# A nanobody against the Doc toxin, swap by swap

The starting design is a nanobody whose three CDR loops rest on a mostly helical face of Doc, the death on curing toxin of Emcibacter sp. Every structure and outcome here comes from computational prediction, and none from experiment.

Target: MRWNVNLTKNGKKTLSAQLSYIHEQNPNGARRVAMAVALNLQQLAAFPKIGKKGRVAGTRELVIPGTPFIAIYRIKGRRVDVLRVLHSRQKWPR

Starting nanobody: QVQLVQSGGGLVQAGGSLRLSCAASVRTFSLFLMGWYRQAPGKQRELVADIIFGGMPNYADSGKGRFTISRDNAKNTVYLQMNRLKPEDTAVYYCHAANLFNPGESAWGQGTQVTVSS

Predicted starting complex, target first:
């Protein structure tokens, strides 16, 4: 069984902001992080519950190995909506 | 169904410049990893440069400092600006698109010949 993984508008926005920040400091690092995020988010297509239950009810949180980032996502039927990609030091939900 | 249309190749003298273009027929262009590859006669196809959403370029050593990849998400187009061309840059150049979050959704462009004479 497969789920369709989708980045929401805010998922794209937060991921893009993280990658832009890293790119300014370490362009090759930004690419590595982008690939790590893509690989781990694709695993949600087969294993949507691998993230821990999130701080916000109805969400889950997936730590992206080898990066300081956490994907905040929600399972809706056959779709996985990635709501945000945040640095572990960023506030959430506040 | 991803369809890519390339333009901008040709014959140029060493030290010259060319700009390659690749237009994509996709709905969610920003999700695609867009890249340029090249294949010289008798060699395997090799990466030249790629770029992800957010404008994060990556360059192979062969063209670093001389080539610039860019993308215009409003026009669904990726570009390769090639400066200070050398005869060693002679190859067929291919555009590649891969949906970063659905890797089965990918395509290659038709290829464009770049010939650099000495």
């Amino acid at each position: 069984m497969r789920w369709n993984v989708n980045l929401t508008k805010n998922g794209k926005k937060t991921l893009s902001a993280q990658l832009s920040y890293i790119h300014e400091q370490n362009p090759n690092g930004a690419r590595r992080v982008a690939m790590a995020v893509a690989l781990n988010l694709q695993q949600l297509a087969a294993f949507p519950k691998i993230g821990k239950k999130g701080r916000v009810a109805g969400t889950r949180e997936l730590v992206i190995p080898g990066t300081p980032f956490i994907a905040i996502y929600r399972i809706k039927g056959r779709r996985v909506d990635v709501l945000r990609v945040l640095h572990s030091r960023q506030k959430w939900p506040r | 169904q991803v369809q890519l249309v390339q333009s901008g190749g040709g014959l140029v003298q060493a030290g010259g410049s060319l700009r390659l273009s690749c237009a994509a027929s996709v709905r969610t262009f920003s999700l695609f990893l867009m890249g340029w590859y090249r294949q010289a006669p008798g060699k395997q196809r090799e990466l030249v440069a790629d770029i992800i959403f957010g404008g994060m370029p990556n360059y192979a050593d062969s063209g670093k400092g001389r080539f610039t990849i860019s993308r215009d998400n409003a026009k669904n187009t990726v570009y390769l600006q090639m400066n200070r061309l050398k005869p060693e840059d002679t190859a067929v150049y291919y555009c590649h698109a891969a949906n970063l979050f659905n890797p089965g959704e990918s395509a290659w462009g038709q290829g464009t010949q770049v010939t650099v004479s000495s």

Numbering runs sequentially along each chain, without an antibody scheme. Target residues are marked "Doc"; all others belong to the nanobody.

In CDR1, Leu31 leans on Doc Lys12. In CDR2, Phe53 and Met56 lie along that same helix, while Asp50 forms a salt bridge with Doc Arg31. In CDR3, Leu100 and Phe101 cover a hydrophobic patch around Doc Ala38. Each round is compared with the reference, the best design so far.

## p.Thr28Asp and p.Met56Ile

What do an acid in CDR1 and a branched side chain in CDR2 do?

Predicted affinity rises sharply, and this becomes the reference. Thr28 has no steady partner, whereas Asp28 pairs with positively charged Doc Lys12. Position 56 leaves Doc Leu19, Ser20 and His23 for Doc Ala30 and Arg31, with a backbone hydrogen bond to the latter. Phe101 and Asn102 also gain Doc Val5. Either swap could be responsible.

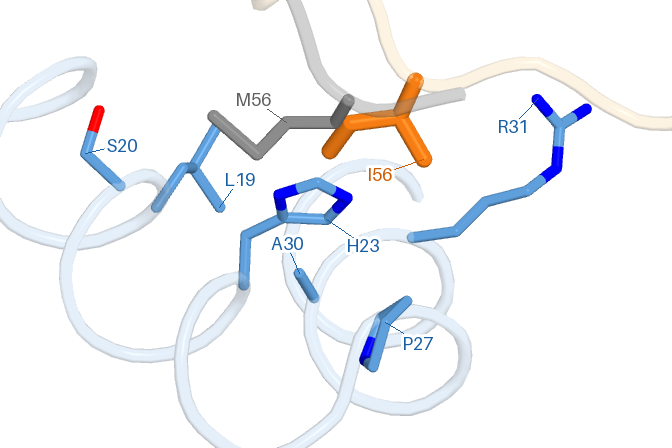
p.Met56Ile near Doc His23, Ala30 and Arg31, with the old side chain gray, the new orange and the target blue. Only one of the repeated predictions is pictured each time, with dashes for its possible hydrogen bonds; the discussion ignores those that don't recur across predictions.

## p.Phe53Val and p.Phe101Leu

How do aliphatic side chains compare with the rings in CDR2 and CDR3?

Predicted affinity is far lower. Val53 keeps Doc Leu15 but loses Doc Leu19, Ala34 and Ala38, while Leu101 loses Doc Leu7. The smaller side chains probably underfill this hydrophobic surface.

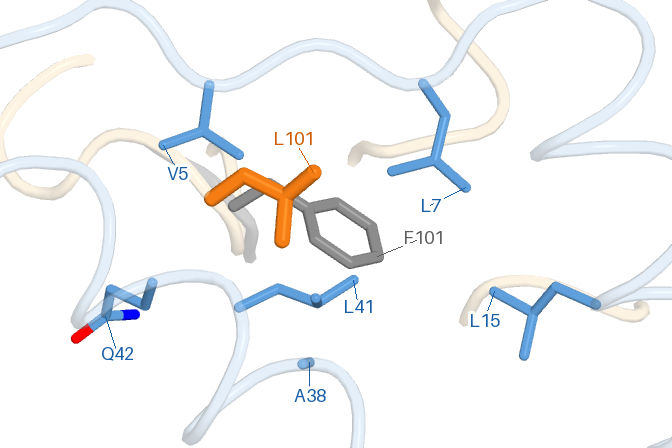
p.Phe101Leu among Doc Val5, Leu7, Ala38 and Leu41.

## p.Asp28Gly and p.Asn102Ser

What follows from trimming polar residues in CDR1 and CDR3?

The variant scores far below the reference. Glycine gives up the salt bridge to Doc Lys12. Asn102 hydrogen-bonds to Doc Asn4 and the backbone of Doc Val5, but the shorter serine only grazes that strand. Both losses may matter.

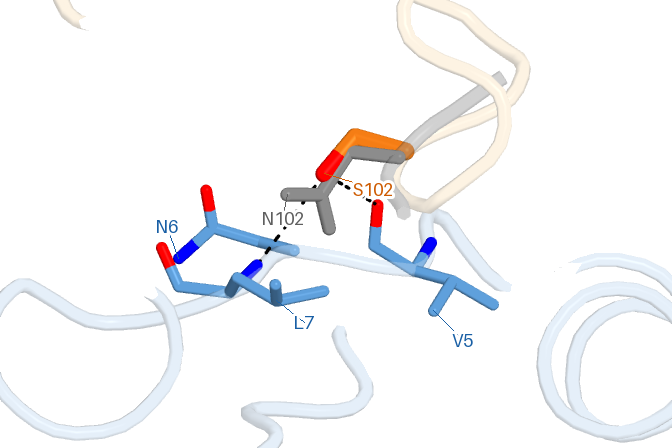
p.Asn102Ser beside Doc Val5, Asn6 and Leu7, with the old binder laid onto the new pose.

## p.Leu100Asp and p.Pro103Leu

How does CDR3 respond to gaining a charge and exchanging its proline?

Predicted affinity falls steeply, and the nanobody cannot be placed reliably. In the reference, Leu100 covers Doc Met35 and Ala38, and Pro103 meets Doc Gln42. Burying an acid there is probably costly, and removing proline may loosen the loop.

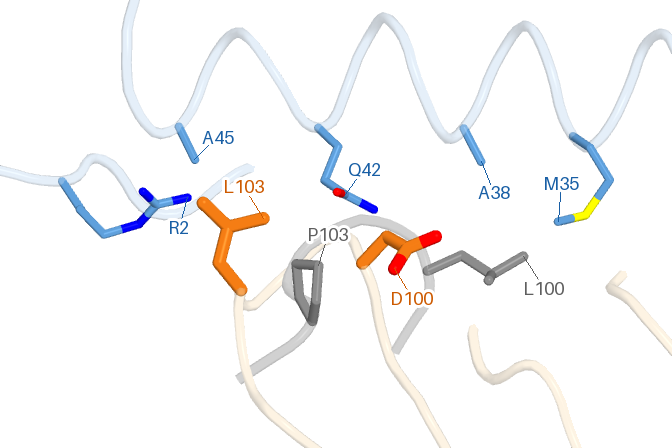
p.Leu100Asp and p.Pro103Leu laid onto the earlier pose, near Doc Met35, Ala38 and Gln42.

## p.Phe53Leu and p.Asn58Tyr

What if CDR2 drops one ring and adds another?

The pair is predicted to destabilize the complex greatly, leaving its arrangement uncertain. Leucine may cover less of the Doc Leu15 and Leu19 patch than Phe53, or tyrosine may crowd Doc Arg31, where Asn58 rests.

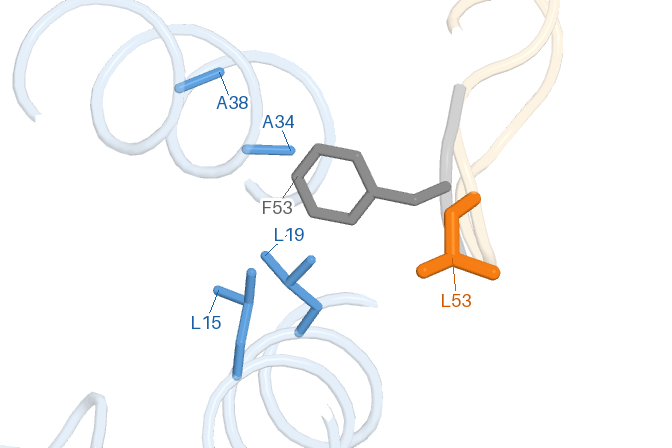
p.Phe53Leu laid onto the earlier pose, among Doc Leu15, Leu19, Ala34 and Ala38.

## p.Asp50Glu and p.Phe53Met

What comes of a longer acid and a flexible hydrophobic residue in CDR2?

Predicted affinity is about unchanged, so the reference stays. Glu50 preserves the salt bridge to Doc Arg31. Met53 holds Doc Leu15 and Leu19 without reaching Doc Ala34 or Ala38, and Ile56 trades Doc Arg31 for Doc Leu19. Gains and losses may cancel.

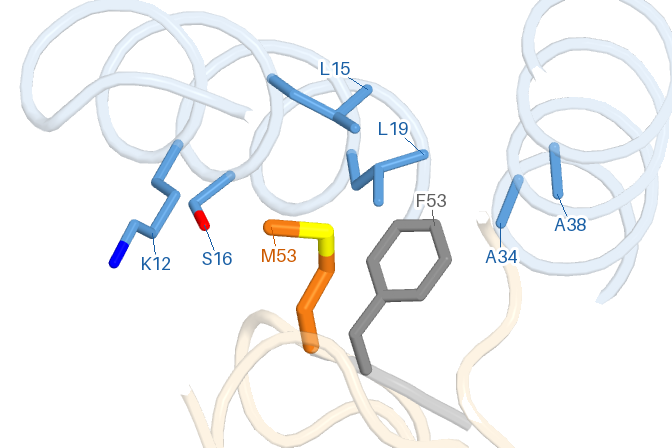
p.Phe53Met among Doc Leu15, Leu19, Ala34 and Ala38.

## p.Ser30Glu and p.Gly54Leu

What happens when small residues in CDR1 and CDR2 grow?

Predicted affinity increases, and both swaps enter the reference. Neither old residue has a steady target contact. Glu30 now joins Asp28 in pairing with Doc Lys12, and Leu54 lies against Doc Ser16 and Leu19. Charge pairing and extra buried surface plausibly both contribute.

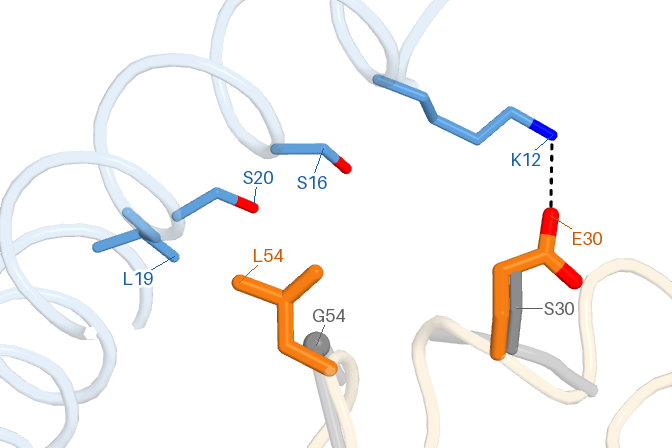
p.Gly54Leu and p.Ser30Glu along Doc Lys12, Ser16, Leu19 and Ser20.

## p.Leu31Phe and p.Pro57Lys

How do a ring in CDR1 and a positive charge in CDR2 fare?

This design scores below the reference. Phe31 meets Doc Lys12 as leucine does, while Lys57 lacks even proline's faint contact with Doc Arg31. The cost may lie elsewhere: Glu30 loses its salt bridge, and Asn102 its hydrogen bond to Doc Val5.

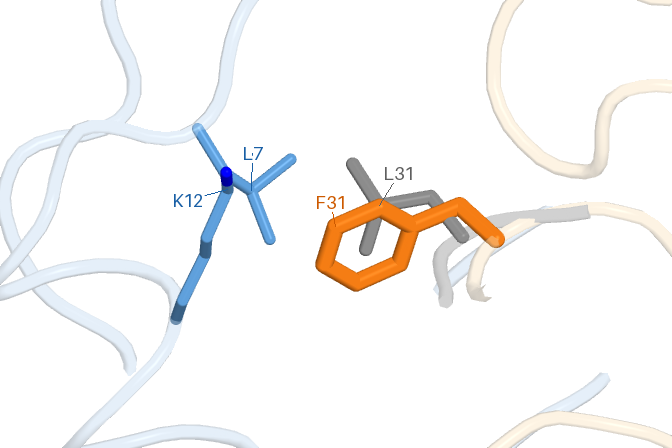
p.Leu31Phe beside Doc Leu7 and Lys12.

## p.Leu31Tyr and p.Phe53Ile

Suppose CDR1 gains a ring while CDR2 sheds one: what changes?

Predicted affinity decreases greatly. Tyr31 keeps Doc Lys12 and adds Doc Leu7, and Ile53 touches Doc Leu15 and Leu19, just as Phe53 now does. Asn102 loses its bond to the Doc Val5 backbone, but the contacts hardly explain so large a drop.

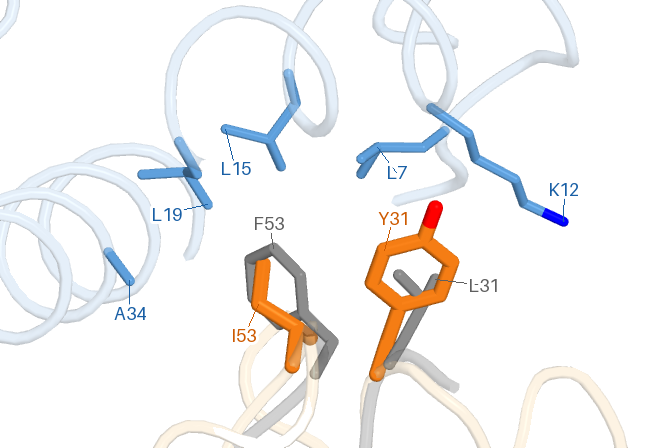
p.Phe53Ile and p.Leu31Tyr near Doc Leu7, Lys12, Leu15 and Leu19.

## p.Ile52Trp and p.Pro103Thr

What is the effect of tryptophan in CDR2 with threonine in CDR3?

Predicted affinity is much lower, and no dependable binding geometry emerges. Ile52 sits against Doc Arg31, where tryptophan may be too bulky. Threonine also lacks the proline ring that rests on Doc Gln42.

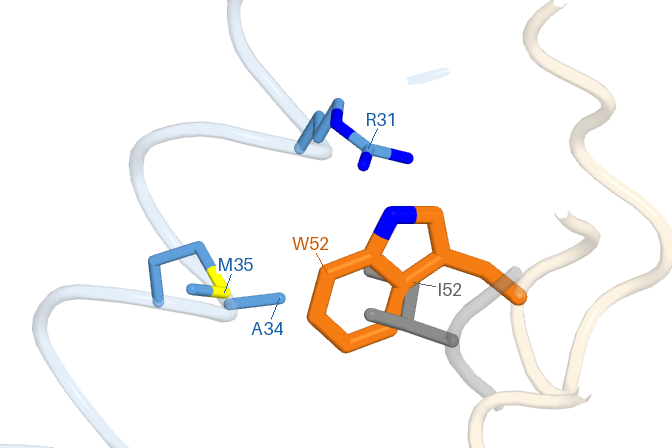
p.Ile52Trp near Doc Arg31, Ala34 and Met35.

## p.Ile52Gln and p.Leu100Trp

And if position 52 turns polar while tryptophan goes into CDR3?

The result scores far below the reference, with its placement unresolved. Glutamine may suit the aliphatic stem of Doc Arg31 less well than isoleucine, and tryptophan may overfill leucine's spot on Doc Met35 and Ala38.

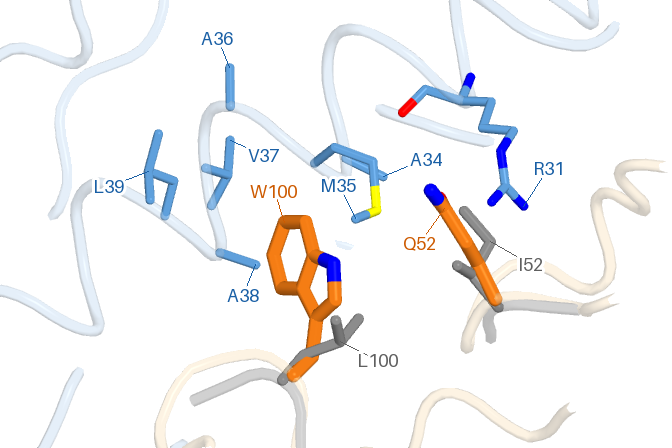
p.Leu100Trp and p.Ile52Gln laid onto the earlier pose, near Doc Arg31, Met35 and Ala38.

## p.Ile52Asp and p.Leu100His

How do aspartate and histidine behave at those same positions?

Again predicted affinity falls a long way, and the new contacts are uncertain. An acid might pair with Doc Arg31, but both swaps put polar groups where the reference uses hydrophobic packing, which likely costs more.

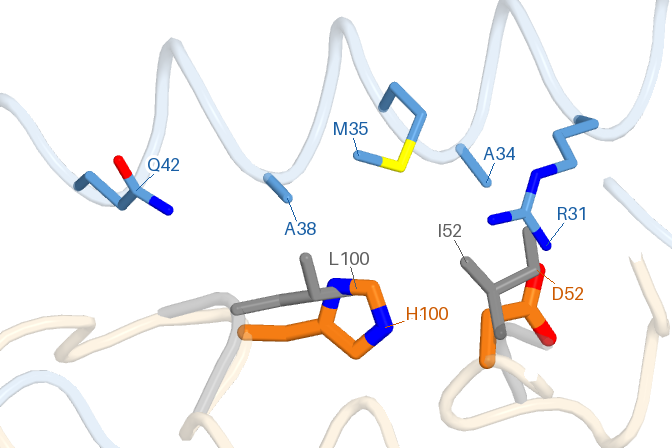
p.Leu100His and p.Ile52Asp near Doc Arg31, Met35, Ala38 and Gln42.

## p.Phe53Met and p.Pro57Ala

What does Met53 do when its companion in CDR2 is an alanine?

Together they are predicted to stabilize the complex, and both are carried forward. Met53 touches Doc Leu15 and Leu19 as the ring does, and Ala57, like proline, only brushes Doc Arg31. These contacts do not explain the gain; a more pliable loop is one possibility.

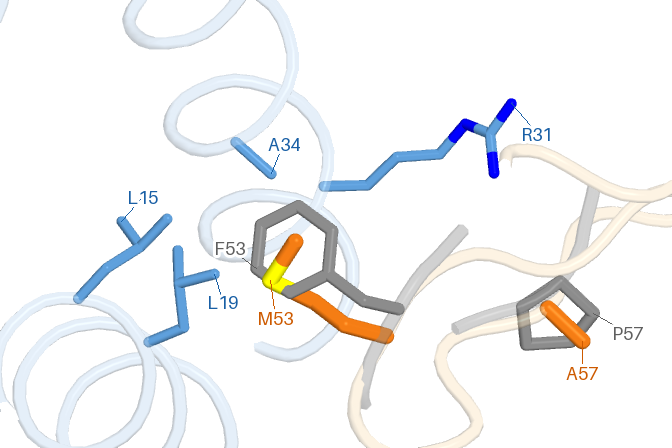
p.Phe53Met and p.Pro57Ala near Doc Leu15, Leu19, Arg31 and Ala34.

## p.Phe101Ser and p.Asn102Gln

Where do a small polar residue and a longer amide leave CDR3?

Predicted affinity decreases sharply, without a trustworthy model of the interface. Serine presumably cannot replace the ring on Doc Leu7, Ala38 and Leu41, and glutamine may overshoot asparagine's hydrogen bonds to Doc Asn4 and Val5.

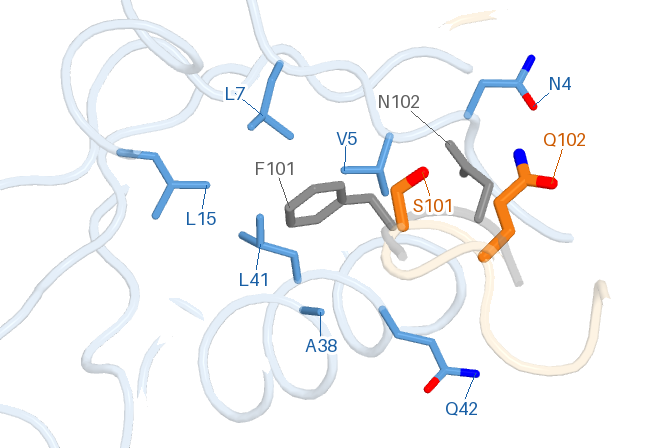
p.Phe101Ser and p.Asn102Gln near Doc Asn4, Val5, Leu7, Ala38 and Leu41.

## p.Asp28Gln and p.Met53Trp

What results from a neutral amide in CDR1 and a large ring in CDR2?

This round scores far below the reference. Gln28 exchanges the salt bridge with Doc Lys12 for a hydrogen bond to Doc Asn6. Trp53 keeps Doc Leu15 and Leu19 and hydrogen-bonds to Doc Ser16, but Ile52 leaves Doc Arg31. The new bonds apparently do not repay the losses.

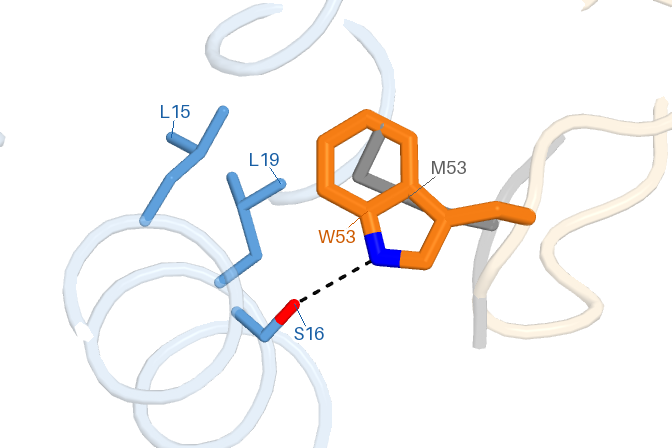
p.Met53Trp beside Doc Leu15, Ser16 and Leu19.

## p.Asp50His and p.Leu54Phe

How does CDR2 take to a pair of aromatic residues?

They are predicted to destabilize the complex severely, and its geometry becomes unclear. Histidine lacks the negative charge that Asp50 offers Doc Arg31, and phenylalanine may fit less well than leucine against Doc Ser16, Leu19 and Ser20.

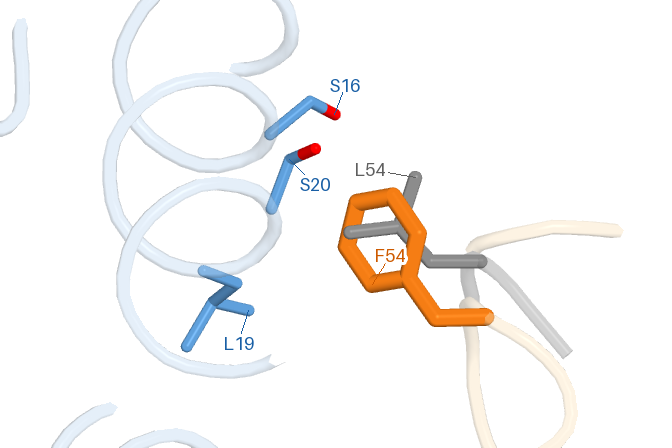
p.Leu54Phe beside Doc Ser16, Leu19 and Ser20.

## The design with p.Thr28Asp, p.Ser30Glu, p.Phe53Met, p.Gly54Leu, p.Met56Ile and p.Pro57Ala

The best design carries these six swaps. Its predicted affinity is far higher than the start's, and its interface is modelled with confidence.

Final nanobody: QVQLVQSGGGLVQAGGSLRLSCAASVRDFELFLMGWYRQAPGKQRELVADIIMLGIANYADSGKGRFTISRDNAKNTVYLQMNRLKPEDTAVYYCHAANLFNPGESAWGQGTQVTVSS

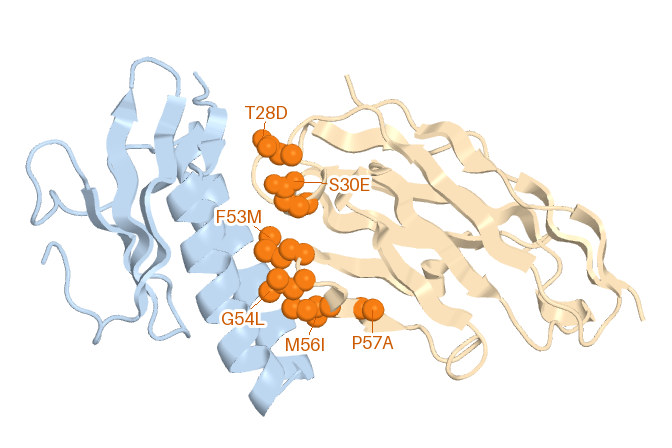
The final complex, with Doc pale blue, the nanobody pale orange and side chains that differ from the start as orange spheres.

The predictions favor a hydrophobic center flanked by charge pairs. Asp28 and Glu30 face Doc Lys12, while an acid at position 50 faces Doc Arg31. Medium-sized hydrophobic residues suit CDR2: Met53 and Leu54 around Doc Leu19, and Ile52 and Ile56 against Doc Arg31. In CDR3, Leu100 and aromatic Phe101 cover the patch around Doc Ala38, Asn102 hydrogen-bonds to Doc's strand, and Pro103 rests on Doc Gln42.

The predictions disfavor designs that remove the acids at 28 or 50, put polar residues at 52, 100 or 101, add bulky rings at 31, 52, 54 or 100, or replace Asn102 or Pro103. At 53, methionine and phenylalanine fare better than branched residues or tryptophan. Because the swaps come in pairs, each single-position preference remains an inference.